Client: The target is a DNA-binding protein from Sphingobacteriaceae: MRKLFLFLLFLSAGYIAKSQTMVLAKDAAQYVGKTVTICDSVYSTKALDKLTLINLGGAFPKELITVVINKEDLGKFTSEPSSMYIGNNICVTGLVSEFKGKPQIVITDPKQIVVK

The starting nanobody, numbered sequentially along its chain, is: QVQLVESGGGSVQAGGSLRLSCAASGYTFSTSAMAWFRQAPGKGDERVAVIALGTGDTNYADSVKGRFTISQDNAKNTVYLQMNSLKPEDTALYYCASISDFWPYGDGINWGQGTQVTVSS

Predicted structure:
Amino acid sequence: MRKLFLFLLFLSAGYIAKSQTMVLAKDAAQYVGKTVTICDSVYSTKALDKLTLINLGGAFPKELITVVINKEDLGKFTSEPSSMYIGNNICVTGLVSEFKGKPQIVITDPKQIVVK
Amino acid sequence: QVQLVESGGGSVQAGGSLRLSCAASGYTFSTSAMAWFRQAPGKGDERVAVIALGTGDTNYADSVKGRFTISQDNAKNTVYLQMNSLKPEDTALYYCASISDFWPYGDGINWGQGTQVTVSS
């Protein structure tokens, strides 16, 4: 009876692992509207006036998916994201969306990116 | 001011071929890439082919891959779209653009006015 109560507290302590759908970057377009984790190499980045871009899986025009960080979220990062991630392997977790026919993940939190 | 002029559009039976041309004049710009777009009635713009001018690397929309080929002739400042095995679904206004290497996260730099392609069944 008392040990069963501790088991329930352990489950309620927020150690429920989040479901992660691991998706290859080349398949990202099939997952529009779904939350996934995509791991690949950062081939290029671009800091624009209103957003920062992180291209995975290839350089322009062969990028497989783009990670987008809006300017209002840049202050959450410890340094400039365009410099932090270039040339690394990363994993990104977020909602896949589409912009002008191209798959993207817009992130709002540095915890959505893990450098491998 | 850069001007982009498309030509080579027209009507063709399904299974036919067309070759589009995009002539650039009035050079004063750095352009990262040239692309062909199409707009079908009631649909948004689709980038069907792109060529990076510095590397010559290309990419294609899945809907045209294996049927369309983008190429450039630097001596003539001209970009081509060879369209083979045409389908009624390829019916659209086709236009070329100069674009950045971060498109679509910005507009195209210069746009042509377009050339109509009509594919009849």
């Amino acid at each position: 009876m008392r040990k069963l109560f501790l088991f329930l507290l352990f489950l309620s302590a927020g150690y429920i692992a989040k479901s992660q759908t691991m998706v290859l970057a080349k398949d990202a377009a099939q997952y529009v509207g779904k939350t996934v984790t995509i791991c690949d190499s950062v081939y290029s980045t671009k800091a624009l006036d209103k957003l920062t871009l992180i291209n995975l899986g290839g350089a322009f025009p062969k990028e497989l998916i783009t990670v987008v960080i809006n300017k209002e979220d840049l202050g959450k990062f410890t340094s400039e994201p365009s410099s932090m991630y270039i040339g690394n392997n990363i994993c990104v977790t977020g909602l896949v969306s589409e912009f002008k026919g191209k798959p993207q993940i817009v992130i709002t939190d540095p915890k959505q990116i893990v450098v491998k | 001011q850069v001007q982009l002029v498309e030509s080579g559009g027209g009507s063709v039976q399904a299974g036919g071929s067309l070759r589009l041309s995009c002539a650039a004049s009035g050079y004063t710009f750095s352009t990262s890439a040239m692309a062909w777009f199409r707009q079908a009635p009631g649909k948004g713009d689709e980038r069907v082919a792109v060529i990076a001018l510095g590397t010559g690397d290309t990419n294609y929309a899945d809907s045209v891959k294996g049927r369309f080929t983008i190429s450039q002739d630097n001596a003539k400042n001209t970009v081509y779209l060879q369209m083979n095995s045409l389908k009624p679904e390829d019916t659209a206004l086709y236009y070329c653009a100069s674009i950045s290497d971060f498109w679509p996260y910005g507009d195209g730099i210069n746009w042509g006015q377009g050339t109509q392609v009509t594919v009849s069944s």

Consultant: All structures and outcomes here come from comparing computed models, not from measurements.

Client: The first step puts valine in place of Phe102 and glutamine in place of Tyr105, in the binder's CDR3.

Consultant: The modelled interface deteriorates sharply, and no reliable pose emerges. Phe102 originally rests against the target's Lys46 and Leu48, while Tyr105 touches its Leu51, Leu53, Thr66, Val68 and Phe99 and hydrogen-bonds to Gln104. Removing both rings probably strips away too much hydrophobic packing.

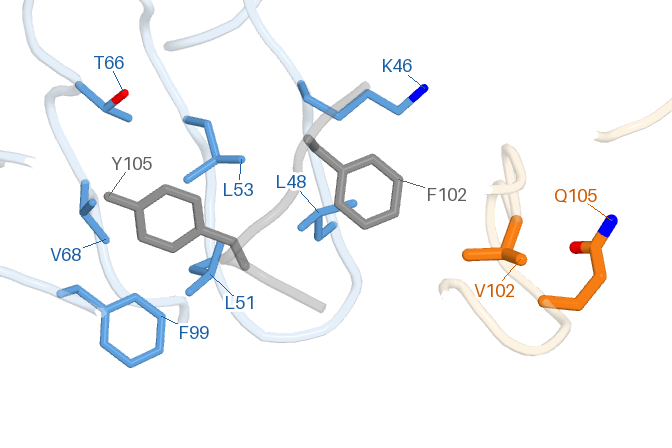
Valine in place of Phe102 and glutamine in place of Tyr105, overlaid on the earlier pose near target Leu48, Leu53 and Phe99, with old side chains gray, new ones orange and the target blue. Each close-up shows one of several predicted models, with close polar atoms joined by dashes; the text follows the consensus of the predictions, so the two can differ.

Client: What about threonine in place of Ile99 and phenylalanine in place of Pro104, also in CDR3?

Consultant: Predicted binding is improved, so both carry forward into the best design so far. Ile99 only grazes the target's Phe60, and threonine makes no lasting contact. Position 104 leaves the target's Phe99, Lys100 and Lys102 for Phe60, a suitable aromatic partner.

The pose shifts too. In the framework, Phe37 meets target Lys100, and Asp45 and Arg47 form salt bridges with target Lys100 and Glu63, respectively. Binder Asp101 leaves Phe60, and Phe102 leaves Lys46 and Leu48. Neither replacement can be credited alone.

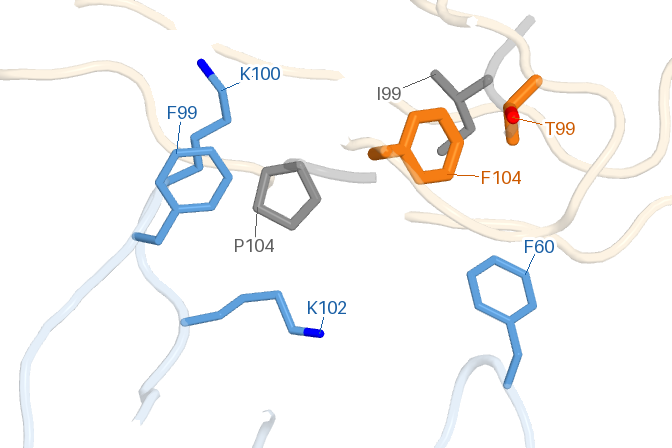
Phenylalanine in place of Pro104 and threonine in place of Ile99, with target Phe60, Phe99, Lys100 and Lys102.

Client: And valine in place of Asp101 in CDR3?

Consultant: That is predicted to be strongly deleterious. In the shifted pose, Asp101 forms a salt bridge with the target's Lys46. Valine touches that lysine but cannot pair with its charge, which likely explains the loss. New contacts elsewhere, including a salt bridge from binder Asp107 to target Lys50, do not compensate.

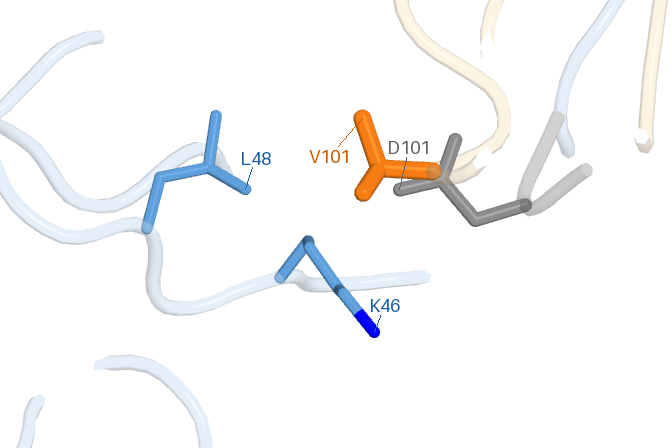
Valine in place of Asp101, with target Lys46 and Leu48.

Client: How does glycine in place of Phe102 fare?

Consultant: Predicted binding is essentially unchanged, and the best design so far stands. Phe102 now lies against the target's Phe60, which glycine scarcely reaches. The ring seems dispensable, perhaps because binder Phe104 also covers Phe60.

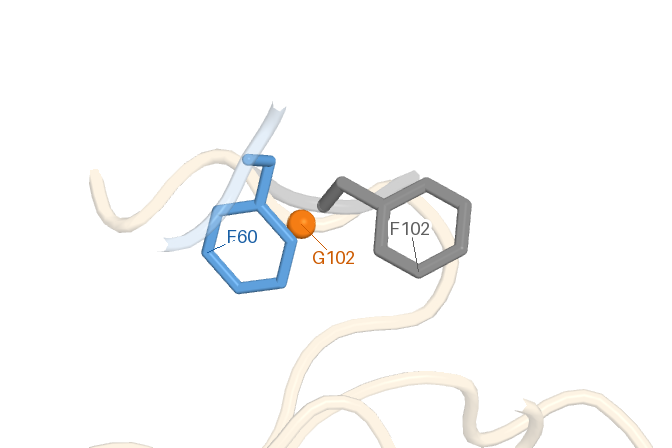
Glycine in place of Phe102, with target Phe60.

Client: Next comes glutamine in place of Thr58 in CDR2, with leucine in place of Phe102.

Consultant: The pair is predicted to be neutral and is not kept. A backbone hydrogen bond between Thr58 and the target's Lys62 gives way to faint contact with Pro61 and Lys62, while leucine maintains the packing against Phe60. That bond does not appear essential.

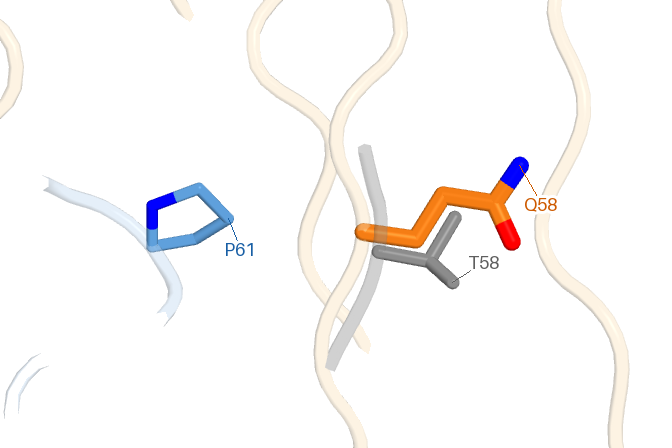
Glutamine in place of Thr58, with target Pro61.

Client: What of valine in place of Phe102 and threonine in place of Tyr105?

Consultant: This is expected to be a much weaker binder, with no dependable pose. In the best design so far, Tyr105 lies against the target's Leu53 and Phe99. Since position 102 tolerates glycine, I suspect the short, polar threonine, though the pair cannot prove it.

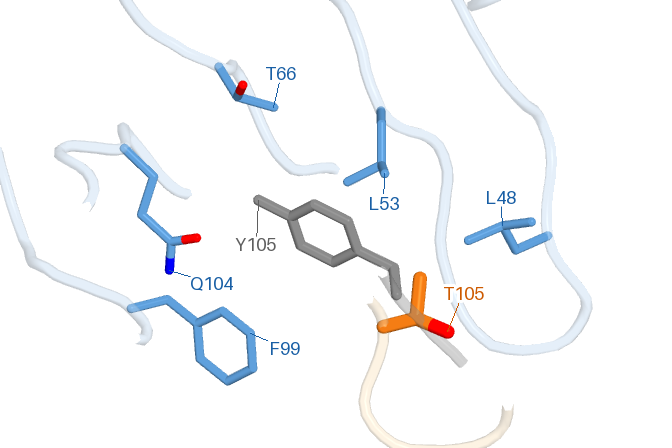
Threonine in place of Tyr105, with target Leu53, Phe99 and Gln104.

Client: And asparagine in place of Phe102 with lysine in place of Phe104?

Consultant: Predicted binding is greatly reduced, and the model finds no convincing arrangement. Both original rings contact the target's Phe60. Making both positions polar plausibly deprives that hydrophobic side chain of its cover.

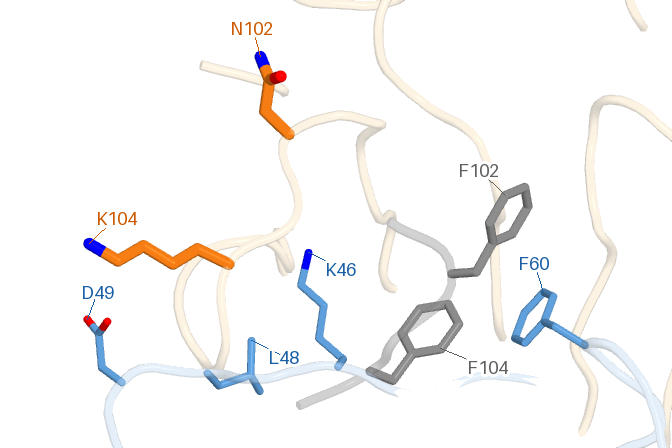
Lysine in place of Phe104 and asparagine in place of Phe102, overlaid on the earlier pose near target Lys46, Leu48, Asp49 and Phe60.

Client: Now histidine in place of Trp103 and aspartate in place of Tyr105, both in CDR3.

Consultant: The variant underperforms badly in silico. Trp103 spans the target's Ser44, Thr45, Lys46, Leu53 and Asn55, whereas histidine touches Leu48 and Leu53. Aspartate still meets Leu53 and Phe99, but placing a charge against those nonpolar groups is probably costly. Binder Asp107 also approaches target Asp49, a possible repulsion.

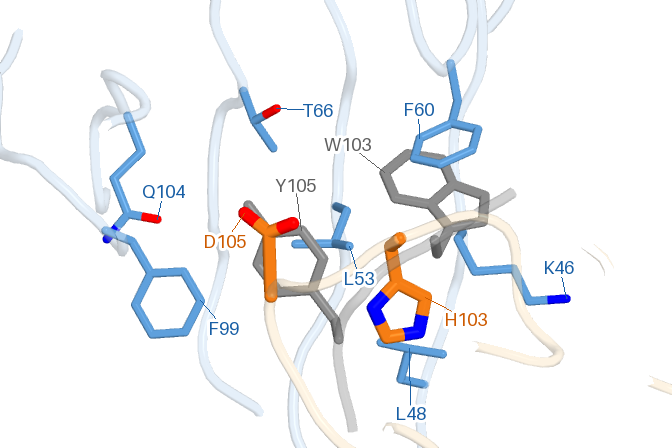
Histidine in place of Trp103 and aspartate in place of Tyr105, with target Leu48, Leu53 and Phe99.

Client: What happens with glutamate in place of Ala52 in CDR2 and isoleucine in place of Phe102?

Consultant: The modelled interface deteriorates. Both positions touch the target's Phe60 before and after, so the contacts offer no clear explanation. A charged glutamate may suit that ring poorly, but isoleucine could contribute.

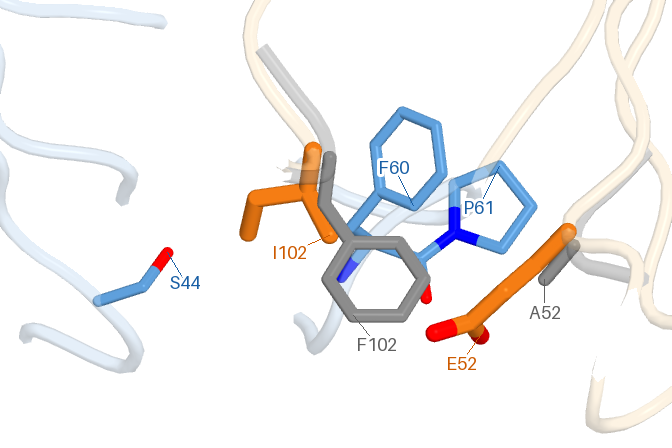
Glutamate in place of Ala52 and isoleucine in place of Phe102, with target Ser44, Phe60 and Pro61.

Client: And tryptophan in place of Phe102 with serine in place of Tyr105?

Consultant: Together they are predicted to be highly deleterious, leaving no trustworthy pose. Serine is probably too small to cover the target's Leu53 and Phe99 as tyrosine does. Whether tryptophan fits beside Phe60 remains unresolved.

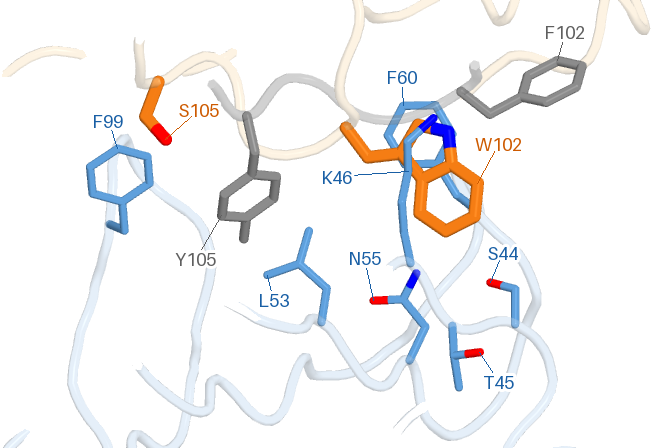
Serine in place of Tyr105 and tryptophan in place of Phe102, with target Leu53, Phe60 and Phe99.

Client: How about tyrosine in place of Phe29 in CDR1?

Consultant: Predicted binding stays about the same, so Phe29 remains. Neither residue makes sustained contact with the target, which presumably leaves the added hydroxyl little to do.

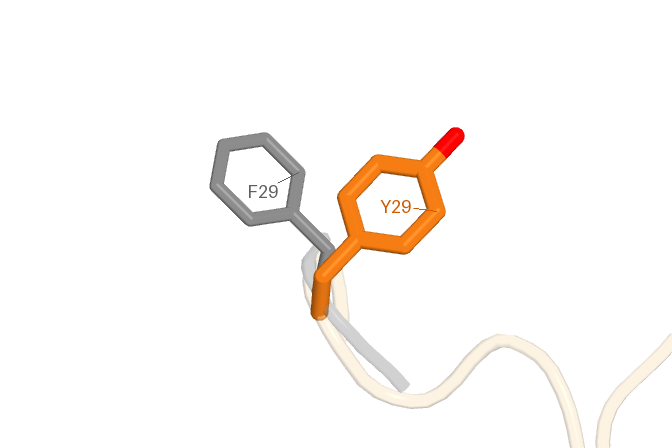
Tyrosine in place of Phe29, with no target residue near enough to draw.

Client: The next step has tyrosine in place of Val50 in CDR2 and threonine in place of Phe102.

Consultant: A far weaker binder is expected, and its placement is uncertain. Val50 sits against the target's Phe60 and Pro61, where a bulky tyrosine may not fit. Threonine also removes a ring from beside Phe60, so the cause is not isolated.

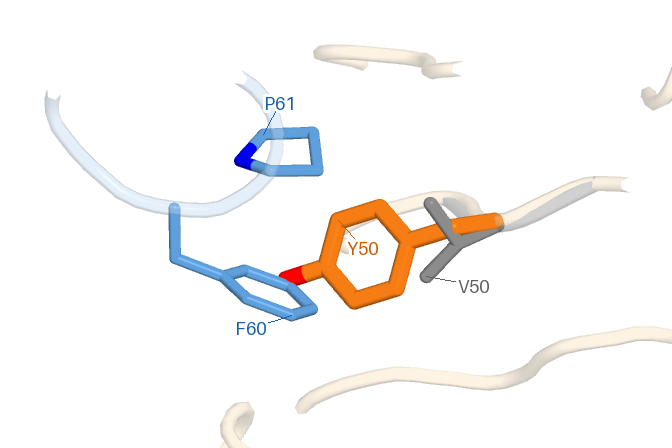
Tyrosine in place of Val50, overlaid on the earlier pose near target Phe60 and Pro61.

Client: What about leucine in place of Asp101 and phenylalanine in place of Tyr105?

Consultant: Predicted binding is sharply reduced, with no credible pose. Leucine cannot form the salt bridge to the target's Lys46, and valine here is already costly on its own. Phenylalanine retains a ring for Leu53 and Phe99, but this pair cannot tell us whether tyrosine's hydroxyl matters.

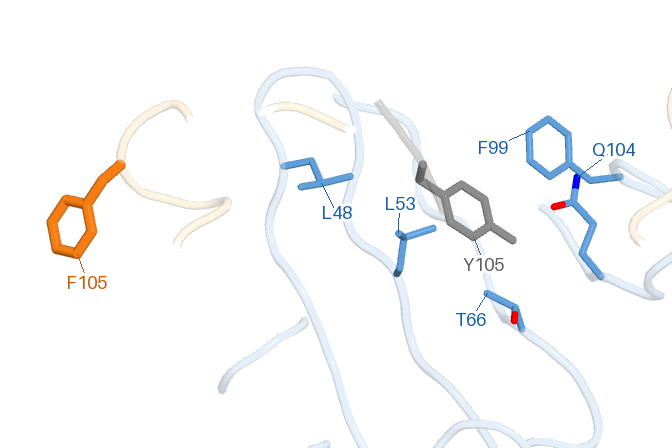
Phenylalanine in place of Tyr105, overlaid on the earlier pose near target Leu53, Phe99 and Gln104.

Client: And leucine in place of Tyr105 alone?

Consultant: It underperforms by a wide margin in silico. Leucine still touches the target's Leu53 and Phe99, while binder Trp103 loses Ser44 and Thr45, and framework Tyr95 gains a hydrogen bond to target Lys100. Hydrophobic character alone seems insufficient, so tyrosine's shape, reach or hydroxyl may matter.

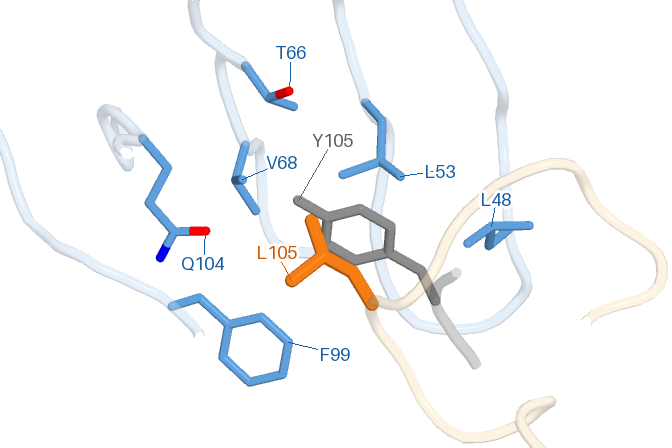
Leucine in place of Tyr105, with target Leu53, Val68, Phe99 and Gln104.

Client: And leucine in place of Phe102 alone?

Consultant: The replacement is predicted to be neutral and is not adopted. Leucine takes over the contact with the target's Phe60, another sign that position 102 need not be aromatic.

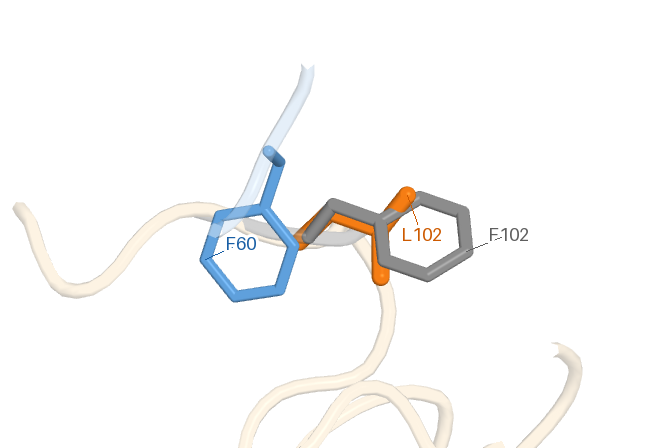
Leucine in place of Phe102, with target Phe60.

Client: What about threonine in place of Trp103?

Consultant: The modelled interface improves, and threonine is kept. It gives up tryptophan's contacts with the target's Ser44, Thr45, Lys46 and Asn55, retains Leu53 and adds Leu48. Binder Asp101 also gains Leu48, Tyr105 gains Leu51 and Asp57 gains Lys62, although Val50 and Ala52 lose Phe60.

A smaller residue may let the loop settle against the leucines. Histidine reaches Leu48 and Leu53 too, but its accompanying aspartate at 105 may mask any benefit.

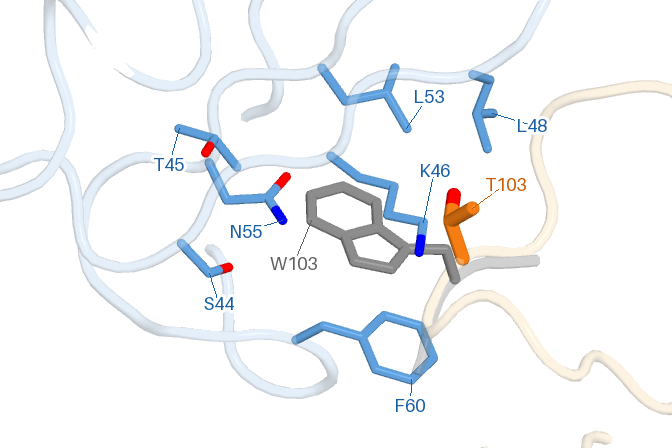
Threonine in place of Trp103, with target Lys46, Leu48, Leu53 and Asn55.

Client: Which design is best overall?

Consultant: The one with threonine in place of Ile99, threonine in place of Trp103 and phenylalanine in place of Pro104. It far outperforms the start in silico, with a confidently predicted interface: QVQLVESGGGSVQAGGSLRLSCAASGYTFSTSAMAWFRQAPGKGDERVAVIALGTGDTNYADSVKGRFTISQDNAKNTVYLQMNSLKPEDTALYYCASTSDFTFYGDGINWGQGTQVTVSS

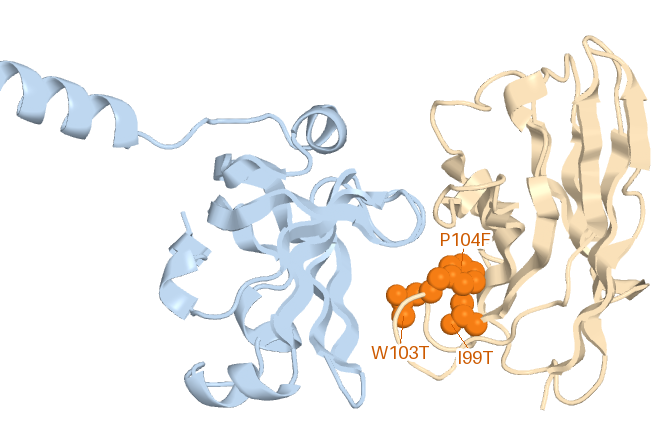
The final complex, with the target pale blue, the binder pale orange and side chains differing from the start as orange spheres.

Client: So what does this target want from a binder?

Consultant: The predictions favor covering two hydrophobic areas. On the target's strands, binder Tyr105 contacts Leu51, Leu53, Thr66, Val68 and Phe99 and hydrogen-bonds to Gln104, while a compact Thr103 meets Leu48 and Leu53. On the target's loop, Phe60 takes binder Phe104, Ala33 and the more tolerant position 102, while Pro61 takes Val50, Ala52, Asp57 and Asn59.

They also favor complementary charges, especially binder Asp101 against target Lys46. Binder Asp45, Asp107 and Arg47 pair with target Lys100, Lys50 and Glu63, respectively, though none is tested individually.

The predictions argue against replacing Tyr105, putting a nonpolar residue at 101 or returning to tryptophan at 103. More tentatively, since the evidence comes from paired replacements, they disfavor bulk at 50, charge at 52 and making both 102 and 104 polar.